An asparagine gave this site its character: a polar side chain on a loop, beside a largely hydrophobic stretch of helices. It belonged to the target, an XRE-family transcriptional regulator from Conexibacter (possibly just one domain), and facing it was an 85-residue helical minibinder. All structures and effects on binding were computed, and none was measured.

Target sequence: MRVRRARRQPIGPTYITFGRTIRELRVRRGLSQEQLGLHGGLHRNYVASIERGEINPTLRTMLRLQRGLDFPLSEIVLLFDQRRDEGDRP

Starting binder: MSRRERLRELHRLQERLAEEGEETGKLTDEVDKAFVAWMEFVVEVVEREMKNGIEEENEEENEEIDRMLEEMIENAERILRRIQQ

A model of the two together, with the target as the first chain:
């Protein structure tokens, strides 16, 4: 049996990269995790979990990140792909 | 099954993929590719919703979106079965 609280771990490398991408964009915007959450309708703790790669974001969460960052989702994903490619080297 | 129900099912399957892939170390590349494919799908849907917010909803585009969701669900289920073998 697994308790969700006991598994506060990053999901995997790709999710870690996505979380880092969100953190990068948030910092570029001068936003705290709380401010991003307020703007996008996400709890601050959930934003922190996303940034640590612990969350598999839903479509709704992705839309809220776009709103909170005030940054097009296509551009968020583009930056994520660029960061993933940099980390994909053997 | 409605689109919302398919989205919930895909998200549930993706969580299981992530958990099982991490716990077993199996098929990690396929799990990562599934997440990337989902990210690209989300971009496509969001961009179509922005465009359709100006114009009427297109039935052909809706059928395509639903097909893409079904394919991702089937792929996630296939990966899960392979991990669990």
């Amino acid at each position: 049996m697994r308790v969700r609280r006991a598994r506060r771990q990053p999901i995997g490398p790709t999710y870690i990269t996505f979380g880092r991408t969100i953190r990068e964009l948030r910092v570029r915007r001068g936003l705290s995790q709380e401010q991003l959450g307020l703007h996008g309708g996400l709890h601050r703790n959930y934003v922190a979990s996303i940034e640590r790669g612990e969350i598999n974001p839903t479509l709704r969460t992705m839309l809220r990140l776009q709103r909170g960052l005030d940054f097009p989702l296509s551009e968020i994903v583009l930056l994520f792909d660029q960061r993933r490619d940099e980390g994909d080297r053997p | 099954m409605s689109r919302r129900e398919r989205l919930r099912e895909l998200h549930r399957l993706q969580e299981r993929l992530a958990e099982e892939g991490e716990e077993t170390g199996k098929l990690t590349d396929e799990v990562d590719k599934a997440f990337v494919a989902w990210m690209e799908f989300v971009v496509e849907v969001v961009e179509r919703e922005m465009k359709n917010g100006i114009e009427e909803e297109n039935e052909e585009e809706n059928e395509e979106i639903d097909r893409m969701l079904e394919e991702m669900i089937e792929n996630a289920e296939r990966i899960l079965r392979r991990i669990q073998q």

In the starting model, the binder's first helix met that asparagine, Asn56, while its second laid Phe35, Val36, Trp38, Met39, Val42, Val43 and Val46 along the hydrophobic surface. Each mutant was made from the best design so far, the parent, and compared with it.

## Position 41

With valine in place of the binder's Phe41, the predicted binding outlook was negative. Phe41, on the second helix, had made no steady target contact, yet the mutant had no reliable pose. The ring may have supported the binder's own fold, and valine suits helices poorly.

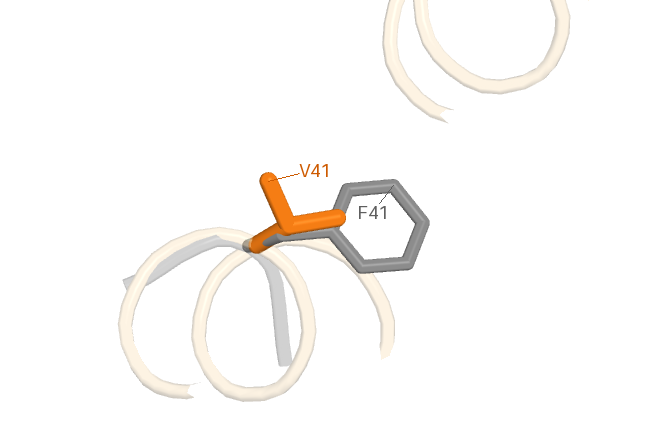
Valine in place of binder Phe41, with no target residue near enough to draw; close-ups show old side chains gray, new ones orange and target residues blue. Only one of the repeated predictions is pictured each time, with dashes for its possible hydrogen bonds; the text counts only contacts that most of the models share.

## Positions 18 and 32

The mutant with arginine in place of both Ala18 and Asp32 was predicted to bind worse. Ala18, on the first helix, had rested against the target's Ile11 and Tyr15, and Asp32, on the second, had hydrogen-bonded to its Thr14. The model could not place the mutant with confidence. Either arginine may have been too long for a spot filled by a short side chain.

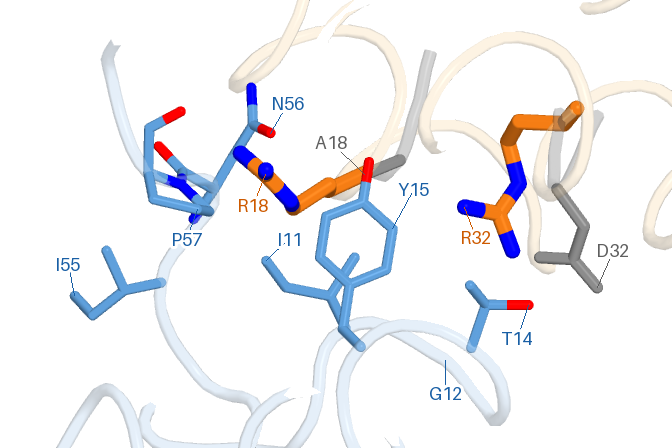
Arginine in place of binder Ala18 and Asp32, laid onto the parent's pose near target Ile11, Thr14 and Tyr15.

## Positions 40 and 42

Leucine in place of Glu40, with glutamate in place of Val42, reduced predicted affinity. No dependable pose emerged. Leucine removed a negative charge near the target's Asp81, but glutamate put one where Val42 had nestled against the target's Leu59 and Met62. Burying that charge was the likelier problem, though the swaps were not separated.

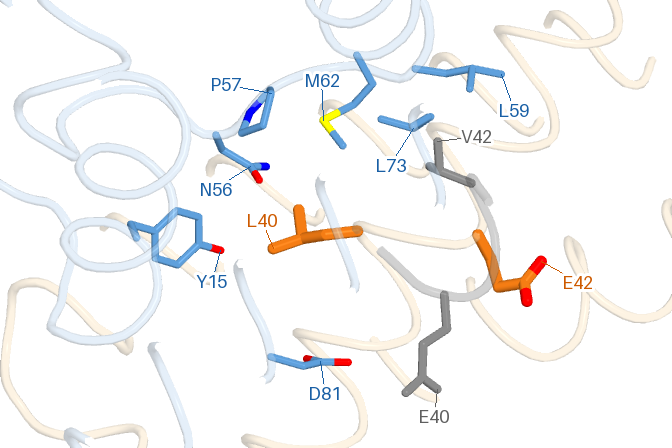
Leucine in place of binder Glu40 and glutamate in place of Val42, laid onto the parent's pose near target Leu59, Met62 and Asp81.

## Position 40

For histidine in place of Glu40, the calculation suggested much better binding. Glutamate had faced the like charge of the target's Asp81, whereas histidine hydrogen-bonded to it. Trading repulsion for a bond plausibly explained the gain, even though the binder's Gln14 lost its hydrogen bond to the target's Asn56. This mutant became the parent.

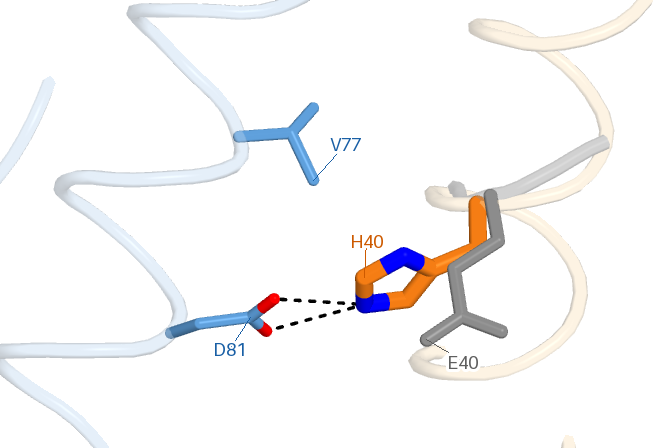
Histidine in place of binder Glu40, beside target Val77 and Asp81.

## Positions 15 and 31

Glutamine in place of Glu15 and arginine in place of Val31, when put into the parent, shifted predicted binding strongly for the better. Glu15 had only grazed the target's Asn56, but glutamine, whose amide can both donate and accept, hydrogen-bonded to it. On the second helix, Val31 had scarcely reached the target's Tyr15, while the longer arginine lay against its Ile11 and bonded to that residue's backbone. Neither swap could be credited alone, and both joined His40 in the new parent.

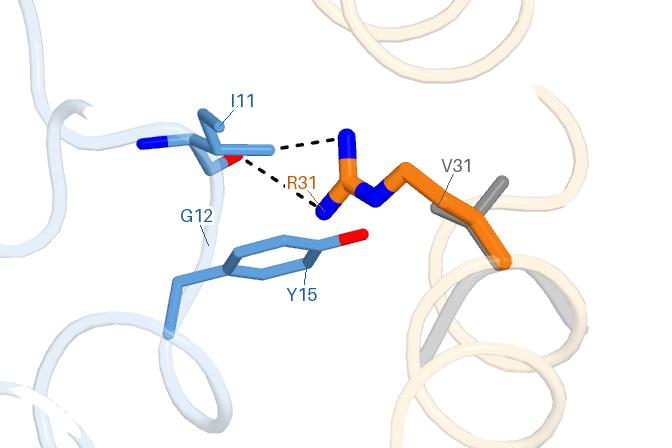
Arginine in place of binder Val31, beside target Ile11, Gly12 and Tyr15.

## Position 14

With asparagine in place of the binder's Gln14, the computed outlook for binding was negative. Both amides merely brushed the target's Asn56, so the contacts offered no explanation. Asparagine's weaker taste for helices may have mattered.

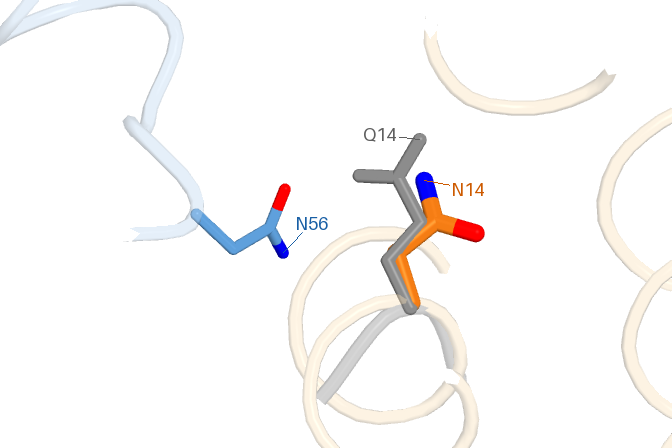
Asparagine in place of binder Gln14, beside target Asn56.

## Position 77

The mutant carrying arginine in place of the binder's Glu77 was expected to bind far worse. Neither side chain, on the third helix, kept in touch with the target, yet the binder took a different pose. No local contact accounted for this effect of reversing the charge.

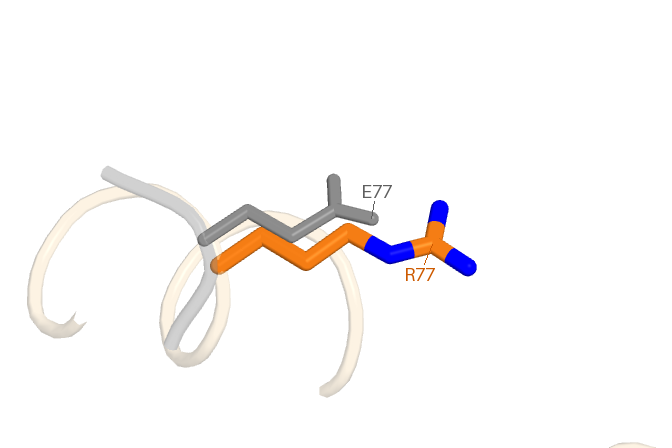
Arginine in place of binder Glu77, with the parent laid onto the new pose and no target residue near enough to draw.

## Positions 14 and 41

Asparagine in place of Gln14, together with valine in place of Phe41, sharply reduced predicted affinity. The old residues had offered the target little directly, but the mutant had no trustworthy pose. Each swap had already fared worse alone, and their costs to the helices may have added up.

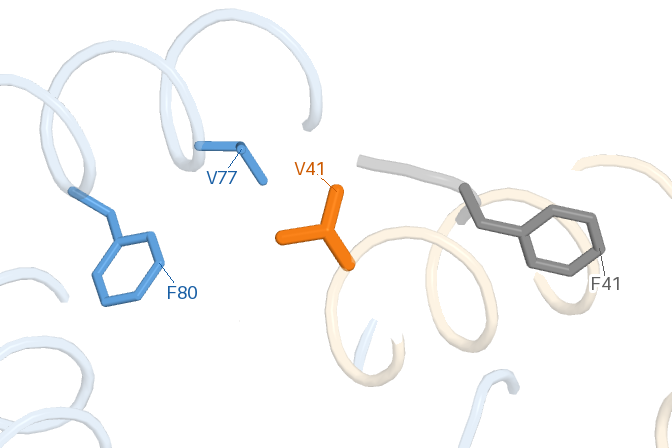
Valine in place of binder Phe41, laid onto the parent's pose near target Val77 and Phe80.

## Positions 3 and 24

Modelling asparagine in place of Arg3 and serine in place of Thr24 suggested much poorer binding. Neither first-helix position held a target contact before or after. Elsewhere, the binder's Trp38 came off the target's Leu59 and His40 settled against its Val77, so any effect was presumably indirect.

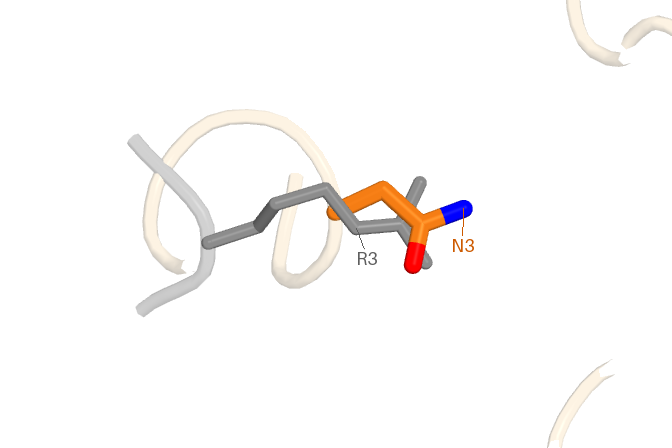
Asparagine in place of binder Arg3, with no target residue near enough to draw.

## Position 51

Arginine in place of Lys51 left predicted binding about where it was. The swap kept a positive charge on the second helix, and neither residue engaged the target. The parent was retained.

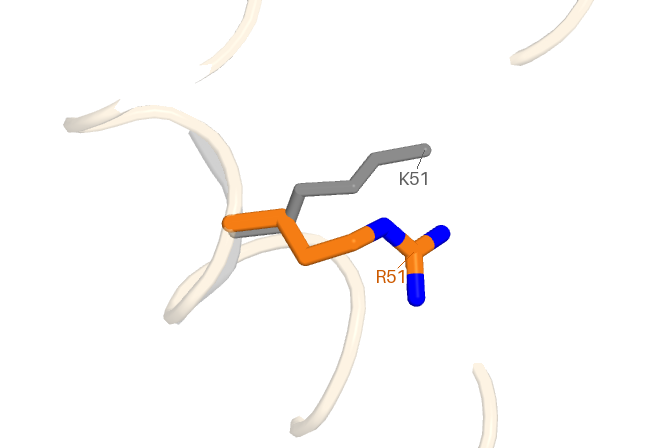
Arginine in place of binder Lys51, with no target residue near enough to draw.

## Positions 11 and 40

With serine in place of His11 and lysine in place of His40, the predicted outlook was strongly negative. On the first helix, His11 had hydrogen-bonded to the backbone and side chain of the target's Asn56 and leaned on Thr58; the short serine kept none of this. Lysine replaced histidine's hydrogen bond to the target's Asp81 with a salt bridge, but also approached the positive Arg84. The pose shifted, parting binder Phe35 from target Phe80 and binder Val42 from target Met62. Either swap could have contributed.

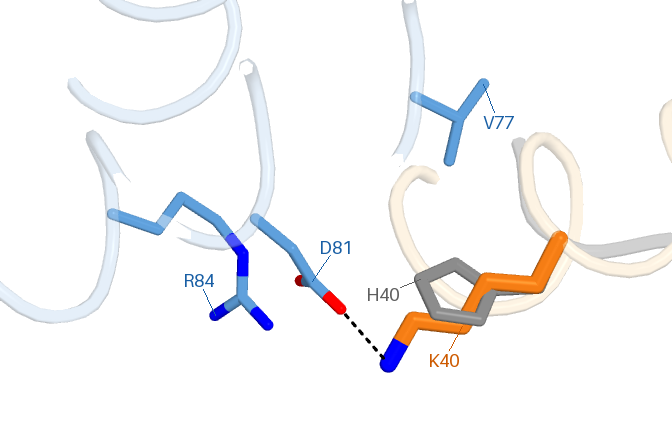
Lysine in place of binder His40, beside target Val77, Asp81 and Arg84.

## Position 24

The mutant with only serine in place of Thr24 was predicted to bind worse. Neither residue made steady contact with the target, leaving the loss unexplained. It was smaller than when Arg3 had also changed, hinting that both swaps had counted there.

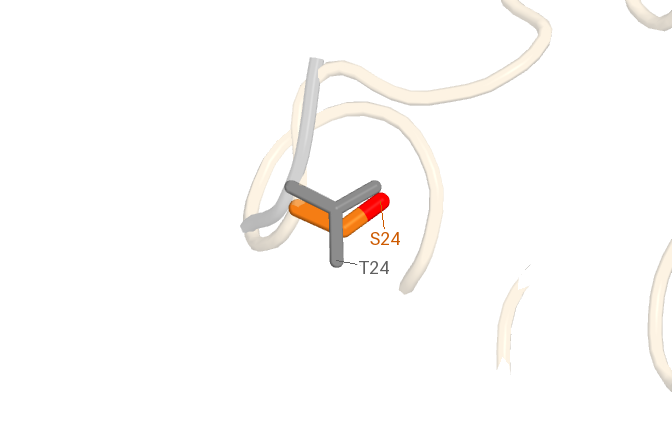
Serine in place of binder Thr24, with no target residue near enough to draw.

## Position 31

Leucine in place of Arg31 greatly reduced predicted affinity. Lacking a side-chain donor, leucine lost arginine's hold on the target's Ile11 and only skimmed Tyr15, much as valine had. The binder's Gln15 also lost its bond to the target's Asn56, suggesting that arginine had steadied more than its own contact.

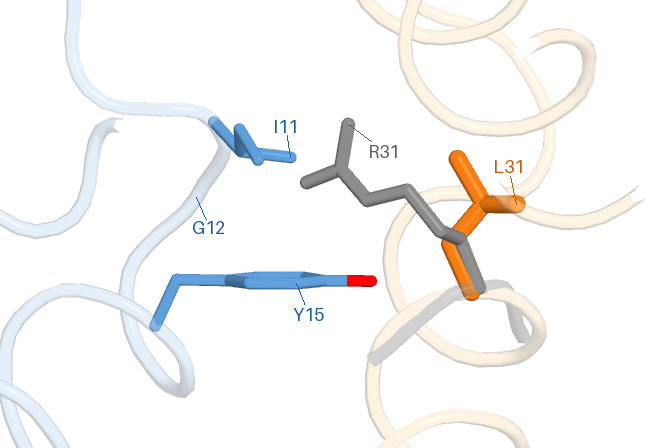
Leucine in place of binder Arg31, beside target Ile11, Gly12 and Tyr15.

## Position 11

For isoleucine in place of the binder's His11, the model suggested far poorer binding. It found no convincing pose. Isoleucine's side chain could not reproduce histidine's hydrogen bonds to the target's Asn56, which, like the serine mutant, pointed to a need for both reach and polarity.

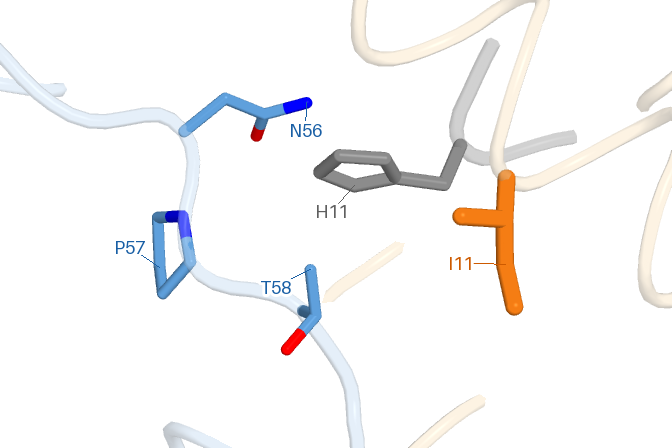
Isoleucine in place of binder His11, beside target Asn56, Pro57 and Thr58.

## Positions 31 and 35

Tyrosine in place of Arg31 and isoleucine in place of Phe35 shifted predicted binding heavily for the worse. Tyrosine made only glancing contact with the target's Ile11 and Tyr15, without the backbone bond. Phe35 had spanned the target's Thr14, Tyr15, Phe18, Pro57 and Phe80, but the smaller isoleucine kept just Thr14 and Tyr15. New packing of binder Met39 on target Tyr15, and binder His40 on target Val77, did not compensate. Given the leucine result, losing arginine might have been enough.

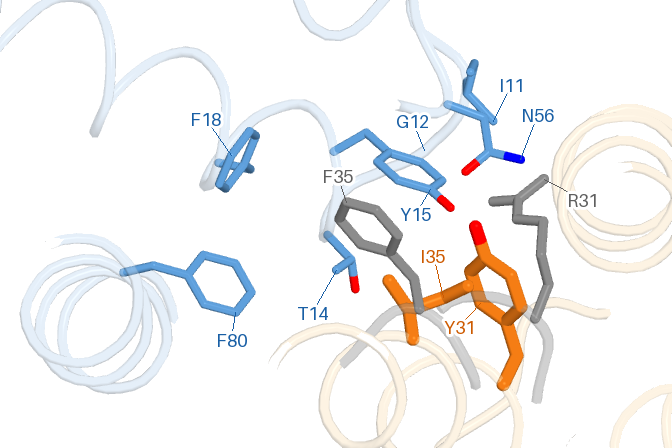
Tyrosine in place of binder Arg31 and isoleucine in place of Phe35, near target Ile11, Thr14, Tyr15, Phe18 and Phe80.

## Position 15

With proline in place of Gln15, the modelled binding outlook was very negative. Glutamine's hydrogen bond to the target's Asn56 dwindled to a faint touch. Proline, with no backbone amide hydrogen, may also have distorted the first helix.

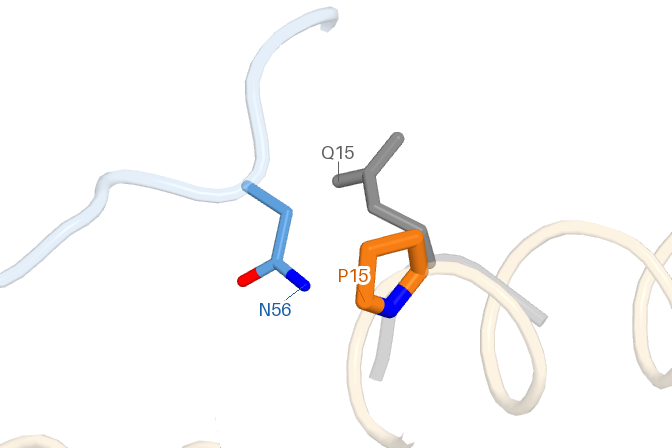
Proline in place of binder Gln15, beside target Asn56.

## Position 35

The mutant with methionine in place of Phe35 was expected to bind about equally well. Its pose differed, however: methionine lay against the target's Val77, away from phenylalanine's former partners. The tie therefore did not show that methionine could fill the same pocket, and the parent stayed.

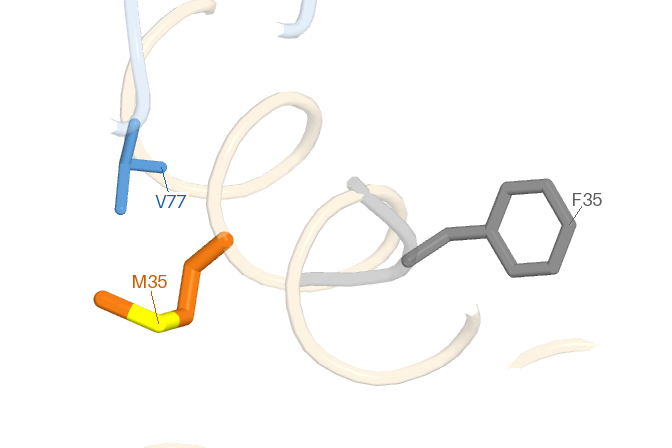
Methionine in place of binder Phe35, beside target Val77, with the parent laid onto the new pose.

## What the target favored

The best design carried glutamine in place of Glu15, arginine in place of Val31 and histidine in place of Glu40. It had a confidently modelled interface and was predicted to bind far better than the start.

Final binder: MSRRERLRELHRLQQRLAEEGEETGKLTDERDKAFVAWMHFVVEVVEREMKNGIEEENEEENEEIDRMLEEMIENAERILRRIQQ

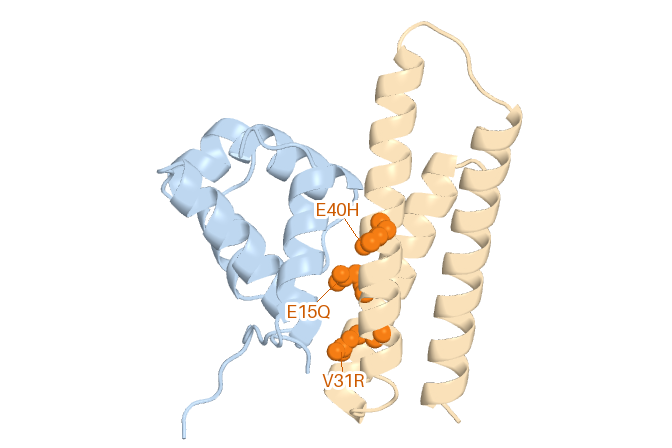
The whole final complex, with the target pale blue, the binder pale orange and the changed side chains as orange spheres.

The predictions favored a hydrophobic second helix bordered by hydrogen bonds. The binder's Phe35 and Met39 covered the target's Phe18 and Phe80, Trp38 and Val42 met Leu59, and Val36, Val43 and Val46 extended the patch. Most of these were never varied alone, and an aromatic ring at 35 was not shown to be essential.

Around that core, the model preferred binder side chains able to reach a polar partner: histidine at 11 and glutamine at 15 for the target's Asn56, arginine at 31 for its Ile11 backbone, and histidine at 40 for its Asp81. Aspartate at 32 supplied a bond to the target's Thr14.

The predictions argued against an acid facing Asp81, hydrophobic replacements at binder positions 11 and 31, and proline at 15. Paired swaps also cast doubt on a charge at 42 and bulk at 18 or 32. Even binder residues with little or no target contact, including Gln14, Thr24, Phe41 and Glu77, were better left alone.